User: A tryptophan in a loop is the landmark of this site on a VCBS repeat-containing protein from Nocardia. The binder is an antibody Fv, numbered sequentially along each chain.

Target: MVDPKELPAGPSAETVVAVGGWSARYARVLAIAGNGQHAFALVDTNGDGVEVDIDELFRDHDGRWLPGMSSGAGGSLVPAGHDAVCSVGYGEDWDGLRYAYGRGDRPGPGQVRVGGQRIAVTVEESGWWVWVRP

Starting design: VH: QVQLQQSDAELVKPGASVKISCKASGYTFTDYSIHWAKQKPEQGLEWIGYIVPIYGNAKYNEKFKGKATLTADKSSSTAYMQLNSLTSEDSAVYFCKRYYPDHWGQGTTLTVSS VL: DIQMTQSPASLSVSVGETVTITCRASENIGRFLAWYQQKQGKSPQLLVYAASILMDGVPSRFSGSGSGTQYSLKINSLQSEDFGSYYCQHYYNKTITFGGGTRLEIK

Backbone model:
């Protein structure tokens, strides 16, 4: 039996697009974060920068990624503060698992306050980050 | 074995309120949302909303805001739906269900009769 | 709101026939679609998740397909236990809408 610590924490961008049923040609994955059993991804579903979703994936008992929730990635585009890393939105999946997403000035590690909690995030090359509760 | 046991059928008068229960067993109640759906005889299903038991927050289909109130009691592993200001249009079978993996209660028939 | 248009509303068919039930979504919902079966007087049961994934215990004569806005549930070689109502349901954009249903009756 595979030790759960040996499974990848999150899916590949290709898996995110395939599992959600988005266009392999046009969809772009902006950021992904996983905790082993669950992952959230920001997906520009048609590549135009306007239709951006927050999609959840979860592992079934076979370790296969299945689509969970999907929601429009809403929230104010106006910065909530003056920090180099900022939150754009947050929420819960259908069962209350919390996630967040946002922006950063440059790729790499950062910290941001979401709902009164300071969380550690990694800004991806896209300038976006996603976070899921461990 | 997962089970969602709903309360018995209700016969009520217009203008009254009713509270339908959904008792969960065989799994950790606070790990899964409980959804509610309405089905009138010989008609389709309508989603009412859901409750997240760990936080006690609920979300509603806009059509049912003001009509339905969803709550959960973690200590008894029971979700509740209260329906207010009943009319004959509220006569239906009401189901609770766990989101995923799928499990449905047996349904509760509500009859609103003058 | 995302509308689900399910067709046909009813079918009268014989055991052994093959049936296709369709749903159309008013916008792209990806693979965020499920199919349910409900037998007379019973609770619905999930048959298909994520447009095409059969739930455990569902006979292989059932299959789901589609993405985007067009989805189908196909039942090969109908059995007597397959008669009842069928519903599609999307769960996209953190909302849930059922299709109008298809009543499958014995001819």
């Amino acid at each position: 039996m595979v030790d759960p610590k040996e499974l990848p924490a999150g899916p590949s961008a290709e898996t995110v697009v395939a599992v959600g049923g988005w266009s392999a040609r046009y969809a772009r994955v902006l950021a992904i974060a996983g905790n082993g059993q669950h992952a959230f991804a920001l997906v520009d579903t048609n590549g135009d920068g306007v239709e951006v979703d927050i999609d959840e994936l979860f592992r079934d008992h076979d370790g296969r990624w299945l689509p969970g929730m999907s929601s429009g990635a809403g929230g104010s585009l106006v910065p909530a503060g003056h920090d180099a890393v900022c939150s754009v939105g947050y929420g819960e999946d259908w069962d209350g698992l919390r996630y967040a997403y946002g922006r950063g000035d440059r790729p790499g590690p950062g910290q941001v306050r979401v709902g009164g909690q300071r969380i550690a995030v990694t800004v991806e090359e896209s300038g976006w980050w996603v976070w899921v509760r461990p | 074995q997962v089970q969602l046991q709903q309360s018995d059928a209700e016969l009520v008068k217009p203008g009254a309120s009713v509270k339908i229960s959904c008792k969960a067993s065989g799994y950790t109640f606070t790990d899964y949302s409980i959804h509610w759906a309405k089905q009138k005889p010989e008609q389709g299903l309508e989603w009412i909303g859901y409750i997240v038991p760990i936080y006690g927050n609920a979300k509603y289909n806009e059509k049912f805001k003001g009509k339905a109130t969803l709550t959960a009691d973690k200590s008894s592993s029971t979700a509740y739906m209260q329906l207010n200001s009943l009319t004959s249009e509220d006569s239906a079978v009401y189901f609770c269900k766990r989101y995923y993996p799928d499990h449905w209660g047996q349904g509760t028939t509500l009859t609103v009769s003058s | 709101d995302i509308q689900m248009t399910q067709s046909p509303a009813s079918l009268s068919v014989s055991v052994g026939e093959t049936v296709t039930i369709t749903c159309r979504a008013s916008e792209n919902i990806g693979r965020f679609l499920a199919w349910y079966q409900q037998k007379q007087g019973k609770s619905p049961q999930l048959l298909v998740y994520a447009a095409s994934i059969l739930m455990d215990g569902v006979p292989s004569r059932f299959s789901g397909s589609g993405s985007g806005t067009q989805y189908s549930l196909k039942i090969n070689s109908l059995q007597s236990e397959d008669f009842g109502s069928y519903y599609c349901q999307h769960y996209y954009n953190k909302t849930i809408t059922f299709g109008g249903g298809t009543r499958l009756e014995i001819k």

How do they meet?

Advisor: Every structure and outcome here is a computed prediction, not a measurement. That tryptophan, target Trp94, lies among heavy-chain His35, Tyr50 and Tyr99 and light-chain Lys94 and Ile96. The light chain also covers target Trp22 and the strand around Pro67 and Ser70, while the heavy chain reaches target Phe58, Glu92 and Asp95. Each mutant is compared with the baseline, the best design so far.

User: Does the light-chain Tyr92→Leu mutant bind more tightly than the starting design?

Advisor: No; predicted binding is far weaker. In CDR-L3, the tyrosine rests against target Trp22, Asp53 and Ser70 and hydrogen-bonds to Asp53. Leucine has neither ring nor hydroxyl, which may explain the loss, but the mutant cannot be placed reliably, so its contacts are unknown.

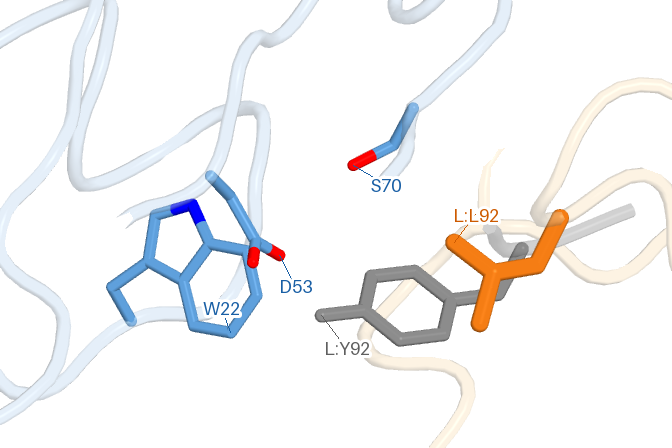
Light-chain Tyr92→Leu, with the old side chain gray, the new one orange, and target Trp22, Asp53 and Ser70 blue. In every panel, a dashed line is a polar contact in that particular model; some don't hold up in repeat predictions, and the text doesn't count them.

User: Which way does light-chain Phe32→Lys shift affinity?

Advisor: Downward; predicted affinity drops sharply. This CDR-L1 ring sits among target Gly20, Trp22, Pro67 and Ser70. No dependable arrangement emerges with lysine; a flexible, charged chain probably suits this largely nonpolar patch poorly.

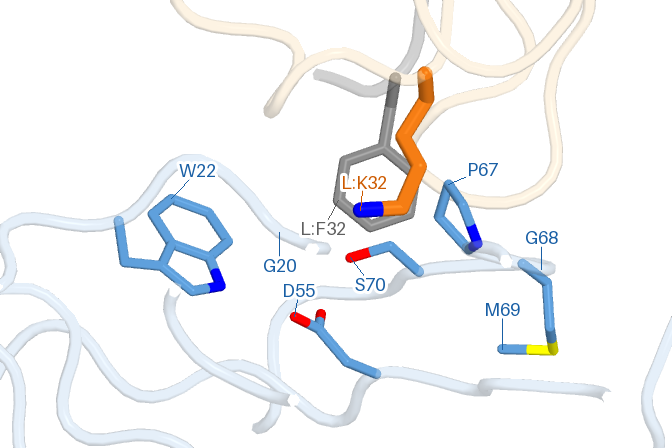
Light-chain Phe32→Lys beside target Gly20, Trp22, Pro67 and Ser70.

User: Can heavy-chain His35→Trp out-bind the baseline?

Advisor: No, it is predicted to tie. Both CDR-H1 side chains contact target Trp94. With the larger ring, that target residue loses its hydrogen bond to heavy-chain Tyr99 and its contact with light-chain Lys94, so extra bulk seems only to rearrange the packing. Histidine stays.

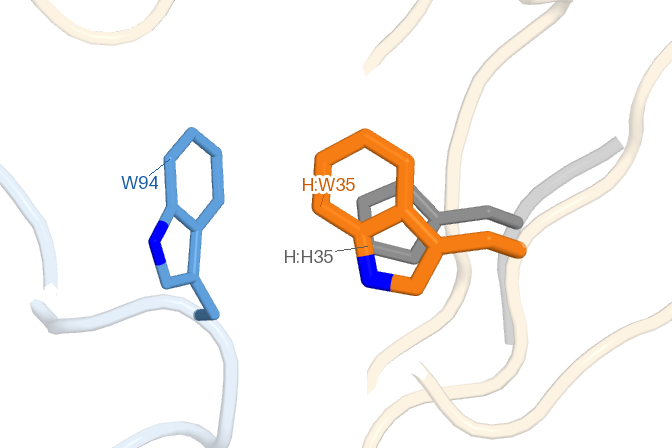
Heavy-chain His35→Trp beside target Trp94.

User: How does binding shift, if at all, with heavy-chain Tyr55→Leu?

Advisor: It hardly shifts in the prediction, so the baseline stands. The CDR-H2 tyrosine lies against target Glu92, Gly96 and Arg98, hydrogen-bonding to Arg98 and the Gly96 backbone. Leucine keeps only the packing with Glu92 and Gly96, suggesting that those bonds bring little net benefit.

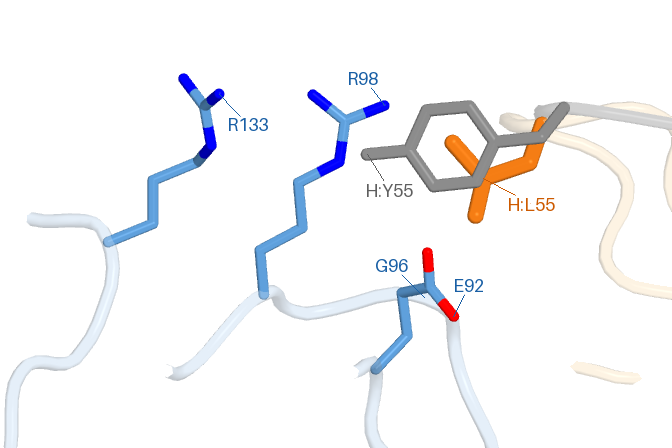
Heavy-chain Tyr55→Leu near target Glu92, Gly96 and Arg98.

User: Does heavy-chain Tyr55→Asn raise, lower or preserve binding?

Advisor: It raises predicted binding and joins the baseline. Asparagine trades the tyrosine's contacts for a hydrogen bond to target Glu92. Since leucine only ties, a small hydrogen-bond donor facing the carboxylate is a likelier explanation than removal of the ring alone. Elsewhere, light-chain Ile53 gains contact with target Arg64, and heavy-chain Tyr99 lets go of target Trp94.

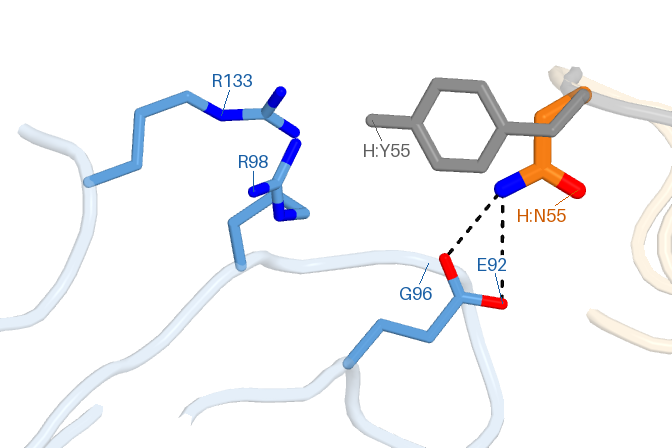
Heavy-chain Tyr55→Asn near target Glu92, Gly96 and Arg98.

User: Does light-chain Phe32→Leu leave binding intact?

Advisor: No, it severely impairs predicted binding. The phenylalanine spans target Trp22 and Pro67, whereas the leucine mutant has no trustworthy placement. Leucine is nonpolar, so charge alone is unlikely to explain the lysine result; the broad, flat ring appears to matter.

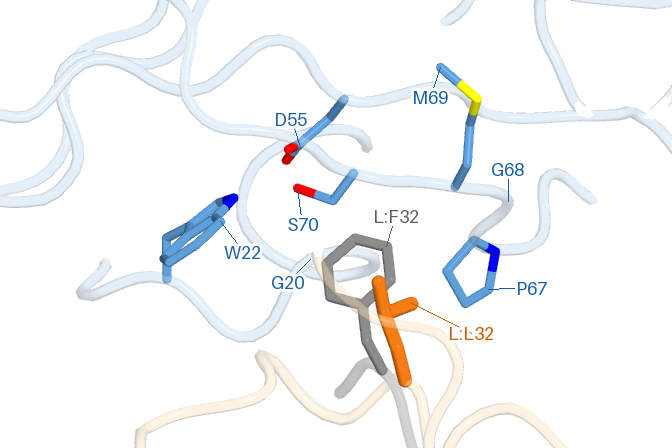
Light-chain Phe32→Leu beside target Gly20, Trp22, Pro67 and Ser70.

User: Does the heavy-chain Tyr32→Asn mutant bind more tightly than the baseline?

Advisor: No, predicted binding is essentially unchanged, and tyrosine stays. Either CDR-H1 residue only grazes target Asp95, so there seems little to gain or lose. Heavy-chain Tyr99 recovers its packing and hydrogen bond with target Trp94, while light-chain Ile53 leaves target Arg64.

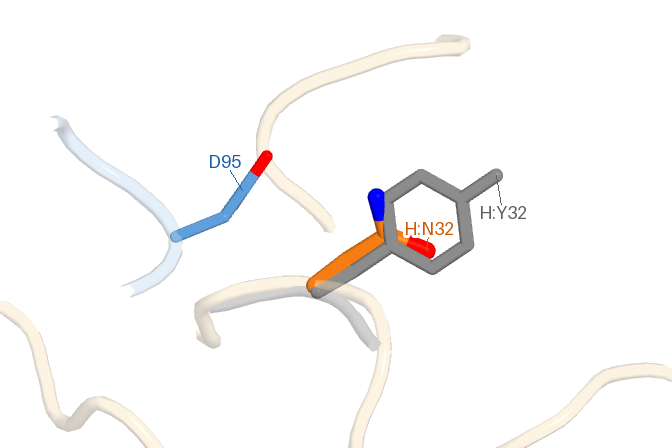
Heavy-chain Tyr32→Asn near target Asp95.

User: Predict the direction in which heavy-chain Tyr100→Met shifts affinity.

Advisor: Downward; affinity is expected to fall steeply. The CDR-H3 tyrosine leans on target Phe58, but methionine finds no lasting contact, perhaps because a flexible chain cannot reproduce ring-against-ring packing. Heavy-chain Tyr99 regains contact with target Trp94, and light-chain Ile53 loses target Arg64.

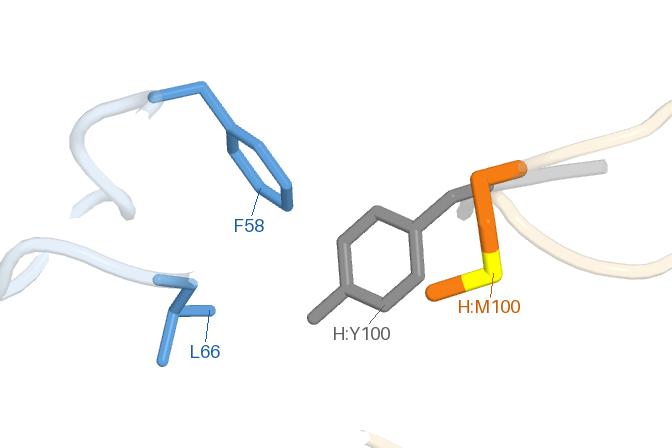
Heavy-chain Tyr100→Met beside target Phe58 and Leu66.

User: Can light-chain Tyr91→Phe out-bind the baseline?

Advisor: Yes, it is predicted to, and the edit is carried forward. The CDR-L3 tyrosine only brushes target Pro67, Gly68 and Trp94, while phenylalanine settles against Pro67 and Gly68. Removing the hydroxyl plausibly lets the ring approach without burying an unpaired polar group.

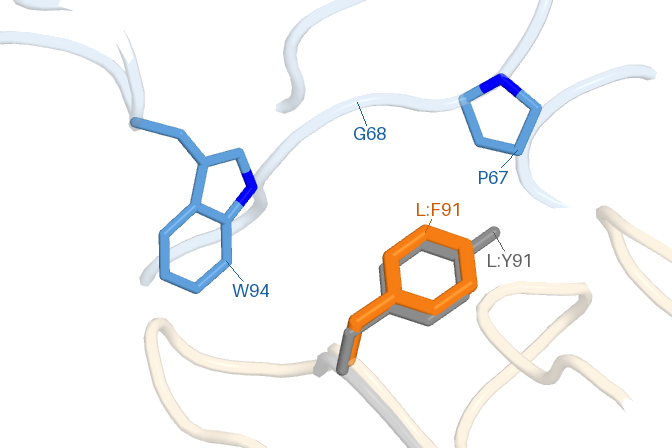
Light-chain Tyr91→Phe near target Pro67, Gly68 and Trp94.

User: Could you tell me how binding shifts with light-chain Lys94→Leu?

Advisor: Computed binding doesn't shift appreciably, so lysine stays. Both CDR-L3 residues touch target Met69 and Ser71 and form a backbone-to-backbone hydrogen bond with Ser70. That bond needs no particular side chain, and leucine presumably stands in for lysine's hydrocarbon stem.

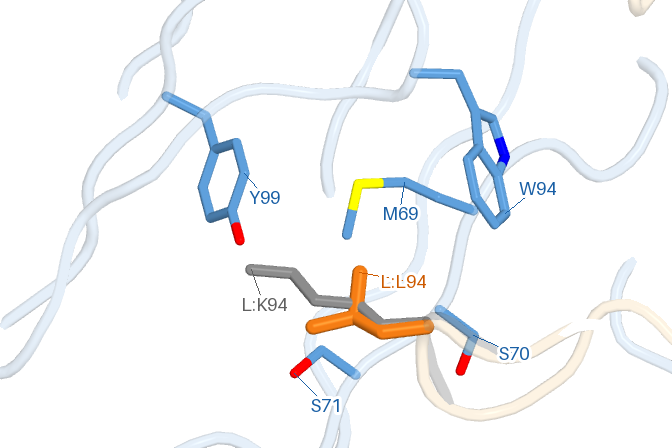
Light-chain Lys94→Leu beside target Met69, Ser70, Ser71 and Trp94.

User: Indicate whether heavy-chain Val52→Ile raises, lowers or preserves binding.

Advisor: It preserves predicted binding. In CDR-H2, valine contacts target Asp95, while the longer isoleucine meets target Glu92, Trp94 and Gly96 instead. Touching more of this region brings no evident advantage, and valine remains.

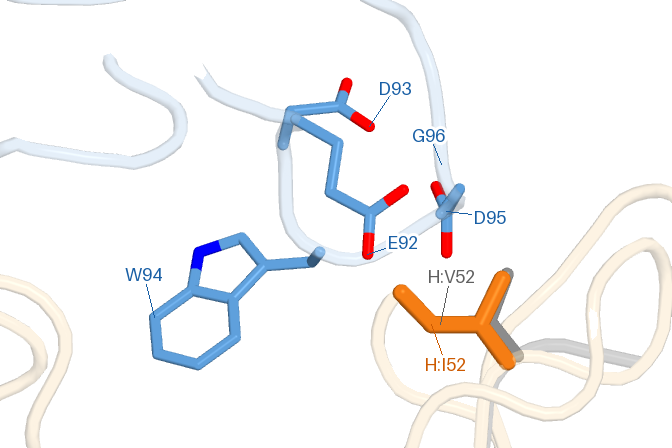
Heavy-chain Val52→Ile among target Glu92, Trp94, Asp95 and Gly96.

User: Does light-chain Leu33→Phe leave binding intact?

Advisor: Yes, and it improves predicted binding, so it enters the baseline. Neither CDR-L1 residue makes a sustained contact with the target, so direct contacts don't explain the gain. Light-chain Phe32 adds target Met69, and light-chain Lys94 gains a hydrogen bond to the target Glu92 backbone. Meanwhile, light-chain Arg31 loses its bond to the target Val19 backbone, and light-chain Phe91 leaves target Gly68. The larger residue may reposition the loops from behind.

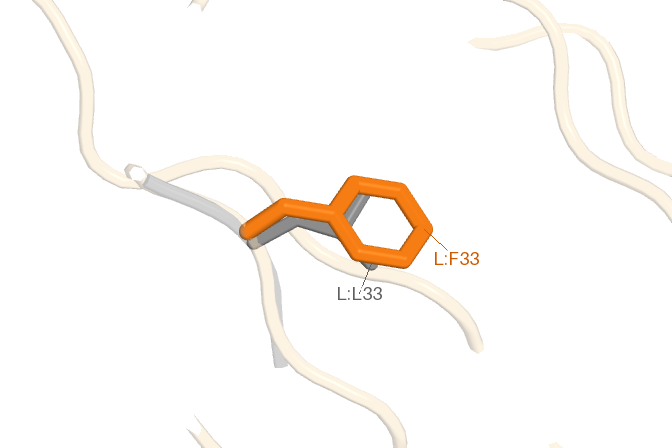
Light-chain Leu33→Phe, with no target residue near enough to be drawn.

User: Does the light-chain Ile53→Phe mutant bind more tightly than the baseline?

Advisor: No, modelled binding is about the same, and isoleucine stays. This CDR-L2 position swaps contact with target Arg64 for target Leu66, while light-chain Arg31 regains its bond to the target Val19 backbone. The exchange appears roughly even.

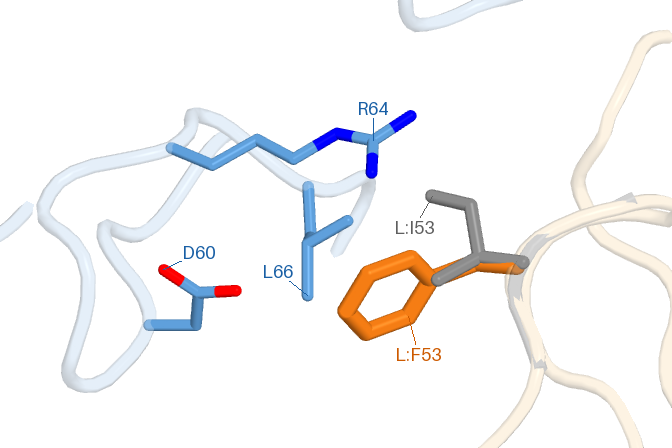
Light-chain Ile53→Phe near target Asp60, Arg64 and Leu66.

User: In which direction does light-chain Phe32→Ile move affinity?

Advisor: Downward, and by a large predicted margin. The baseline ring touches target Gly20, Trp22, Asp55, Pro67, Met69 and Ser70; isoleucine retains only Pro67. Light-chain Asn28 also loses target Trp22, light-chain Arg31 its backbone bond with target Gly20, and heavy-chain His35 its contact with target Trp94. Together with lysine and leucine, this suggests that the ring helps seat the wider interface.

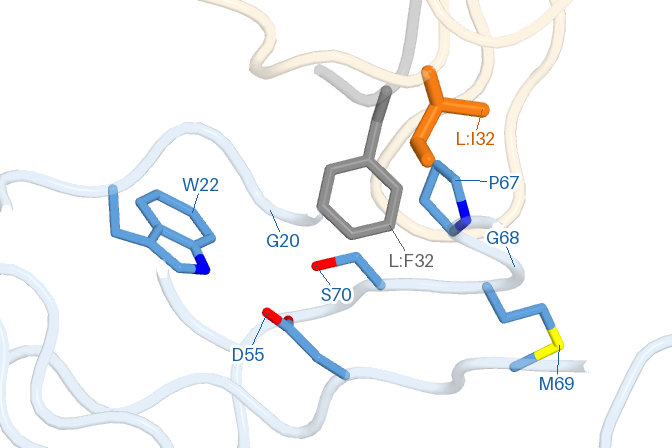
Light-chain Phe32→Ile among target Gly20, Trp22, Asp55, Pro67, Met69 and Ser70.

User: Can light-chain Gly30→Ile out-bind the baseline?

Advisor: No, it is predicted to fall far short. The CDR-L1 glycine skims target Gly20, Gly21 and Trp22, and isoleucine presses against them. However, light-chain Asn28 and Phe32 both lose target Trp22, and that phenylalanine also loses target Asp55. The branched side chain probably displaces its neighbours or strains a turn that suits glycine.

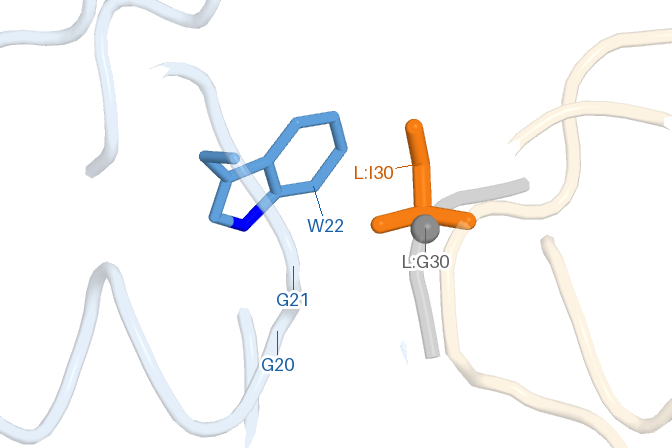
Light-chain Gly30→Ile beside target Gly20, Gly21 and Trp22.

User: How does binding shift, if at all, with heavy-chain Tyr100→Trp?

Advisor: Predicted binding stays about level, so tyrosine remains. Both rings lie against target Phe58 and Leu66, although with tryptophan, light-chain Phe32 loses target Met69. Set beside the methionine result, this suggests that an aromatic face matters more than its exact size.

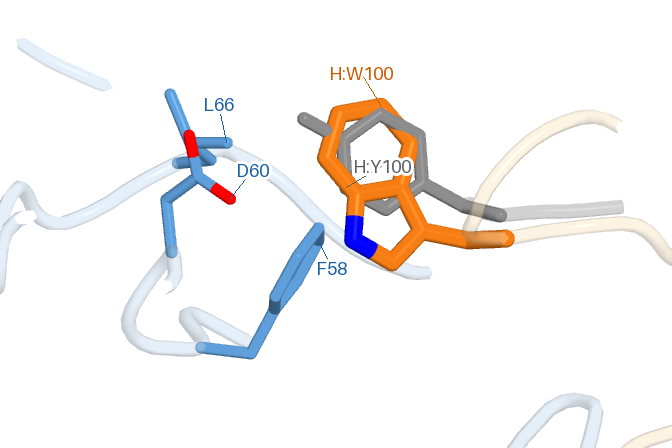
Heavy-chain Tyr100→Trp beside target Phe58, Asp60 and Leu66.

User: Which design is best overall?

Advisor: The one combining heavy-chain Tyr55→Asn with light-chain Tyr91→Phe and Leu33→Phe. It is predicted to bind far better than the start, and its interface is modelled with confidence.

Final design: VH: QVQLQQSDAELVKPGASVKISCKASGYTFTDYSIHWAKQKPEQGLEWIGYIVPINGNAKYNEKFKGKATLTADKSSSTAYMQLNSLTSEDSAVYFCKRYYPDHWGQGTTLTVSS VL: DIQMTQSPASLSVSVGETVTITCRASENIGRFFAWYQQKQGKSPQLLVYAASILMDGVPSRFSGSGSGTQYSLKINSLQSEDFGSYYCQHFYNKTITFGGGTRLEIK

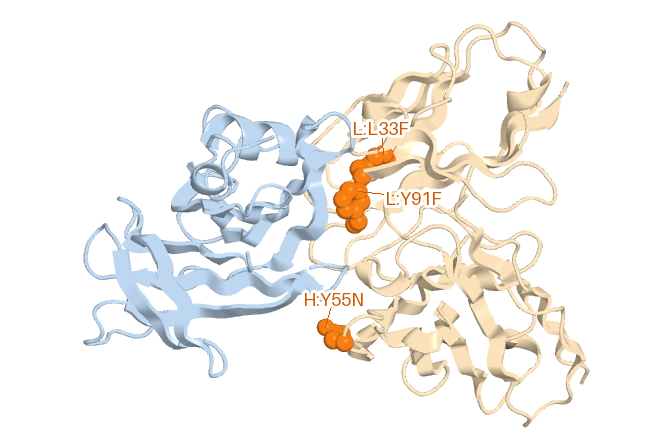
The final complex, with the target pale blue, the binder pale orange and the side chains that differ from the start as orange spheres.

User: What does this target want from a binder?

Advisor: Above all, the predictions favor aromatic rings: light-chain Phe32 across target Trp22 and Pro67, light-chain Tyr92 against target Trp22 and bonded to Asp53, and tyrosine or tryptophan at heavy-chain position 100 against target Phe58 and Leu66. They also favor a small polar heavy-chain Asn55 facing target Glu92, a hydroxyl-free light-chain Phe91 on target Pro67, and light-chain Phe33, which seems to act indirectly.

Heavy-chain His35 and Tyr50 and light-chain Ile96 surround target Trp94, heavy-chain Ser33 bonds to target Asp95, and the CDR-L3 backbone pairs with target Ser70, though the importance of these contacts is mostly untested. The substitutions tried at heavy-chain positions 32, 35 and 52 and light-chain positions 53 and 94 make little predicted difference.

The predictions argue against replacing light-chain Phe32, light-chain Tyr92 or heavy-chain Tyr100 with nonaromatic side chains, even hydrophobic ones, and against branched bulk at light-chain Gly30, where new contacts come at the expense of the neighbours' hold on target Trp22.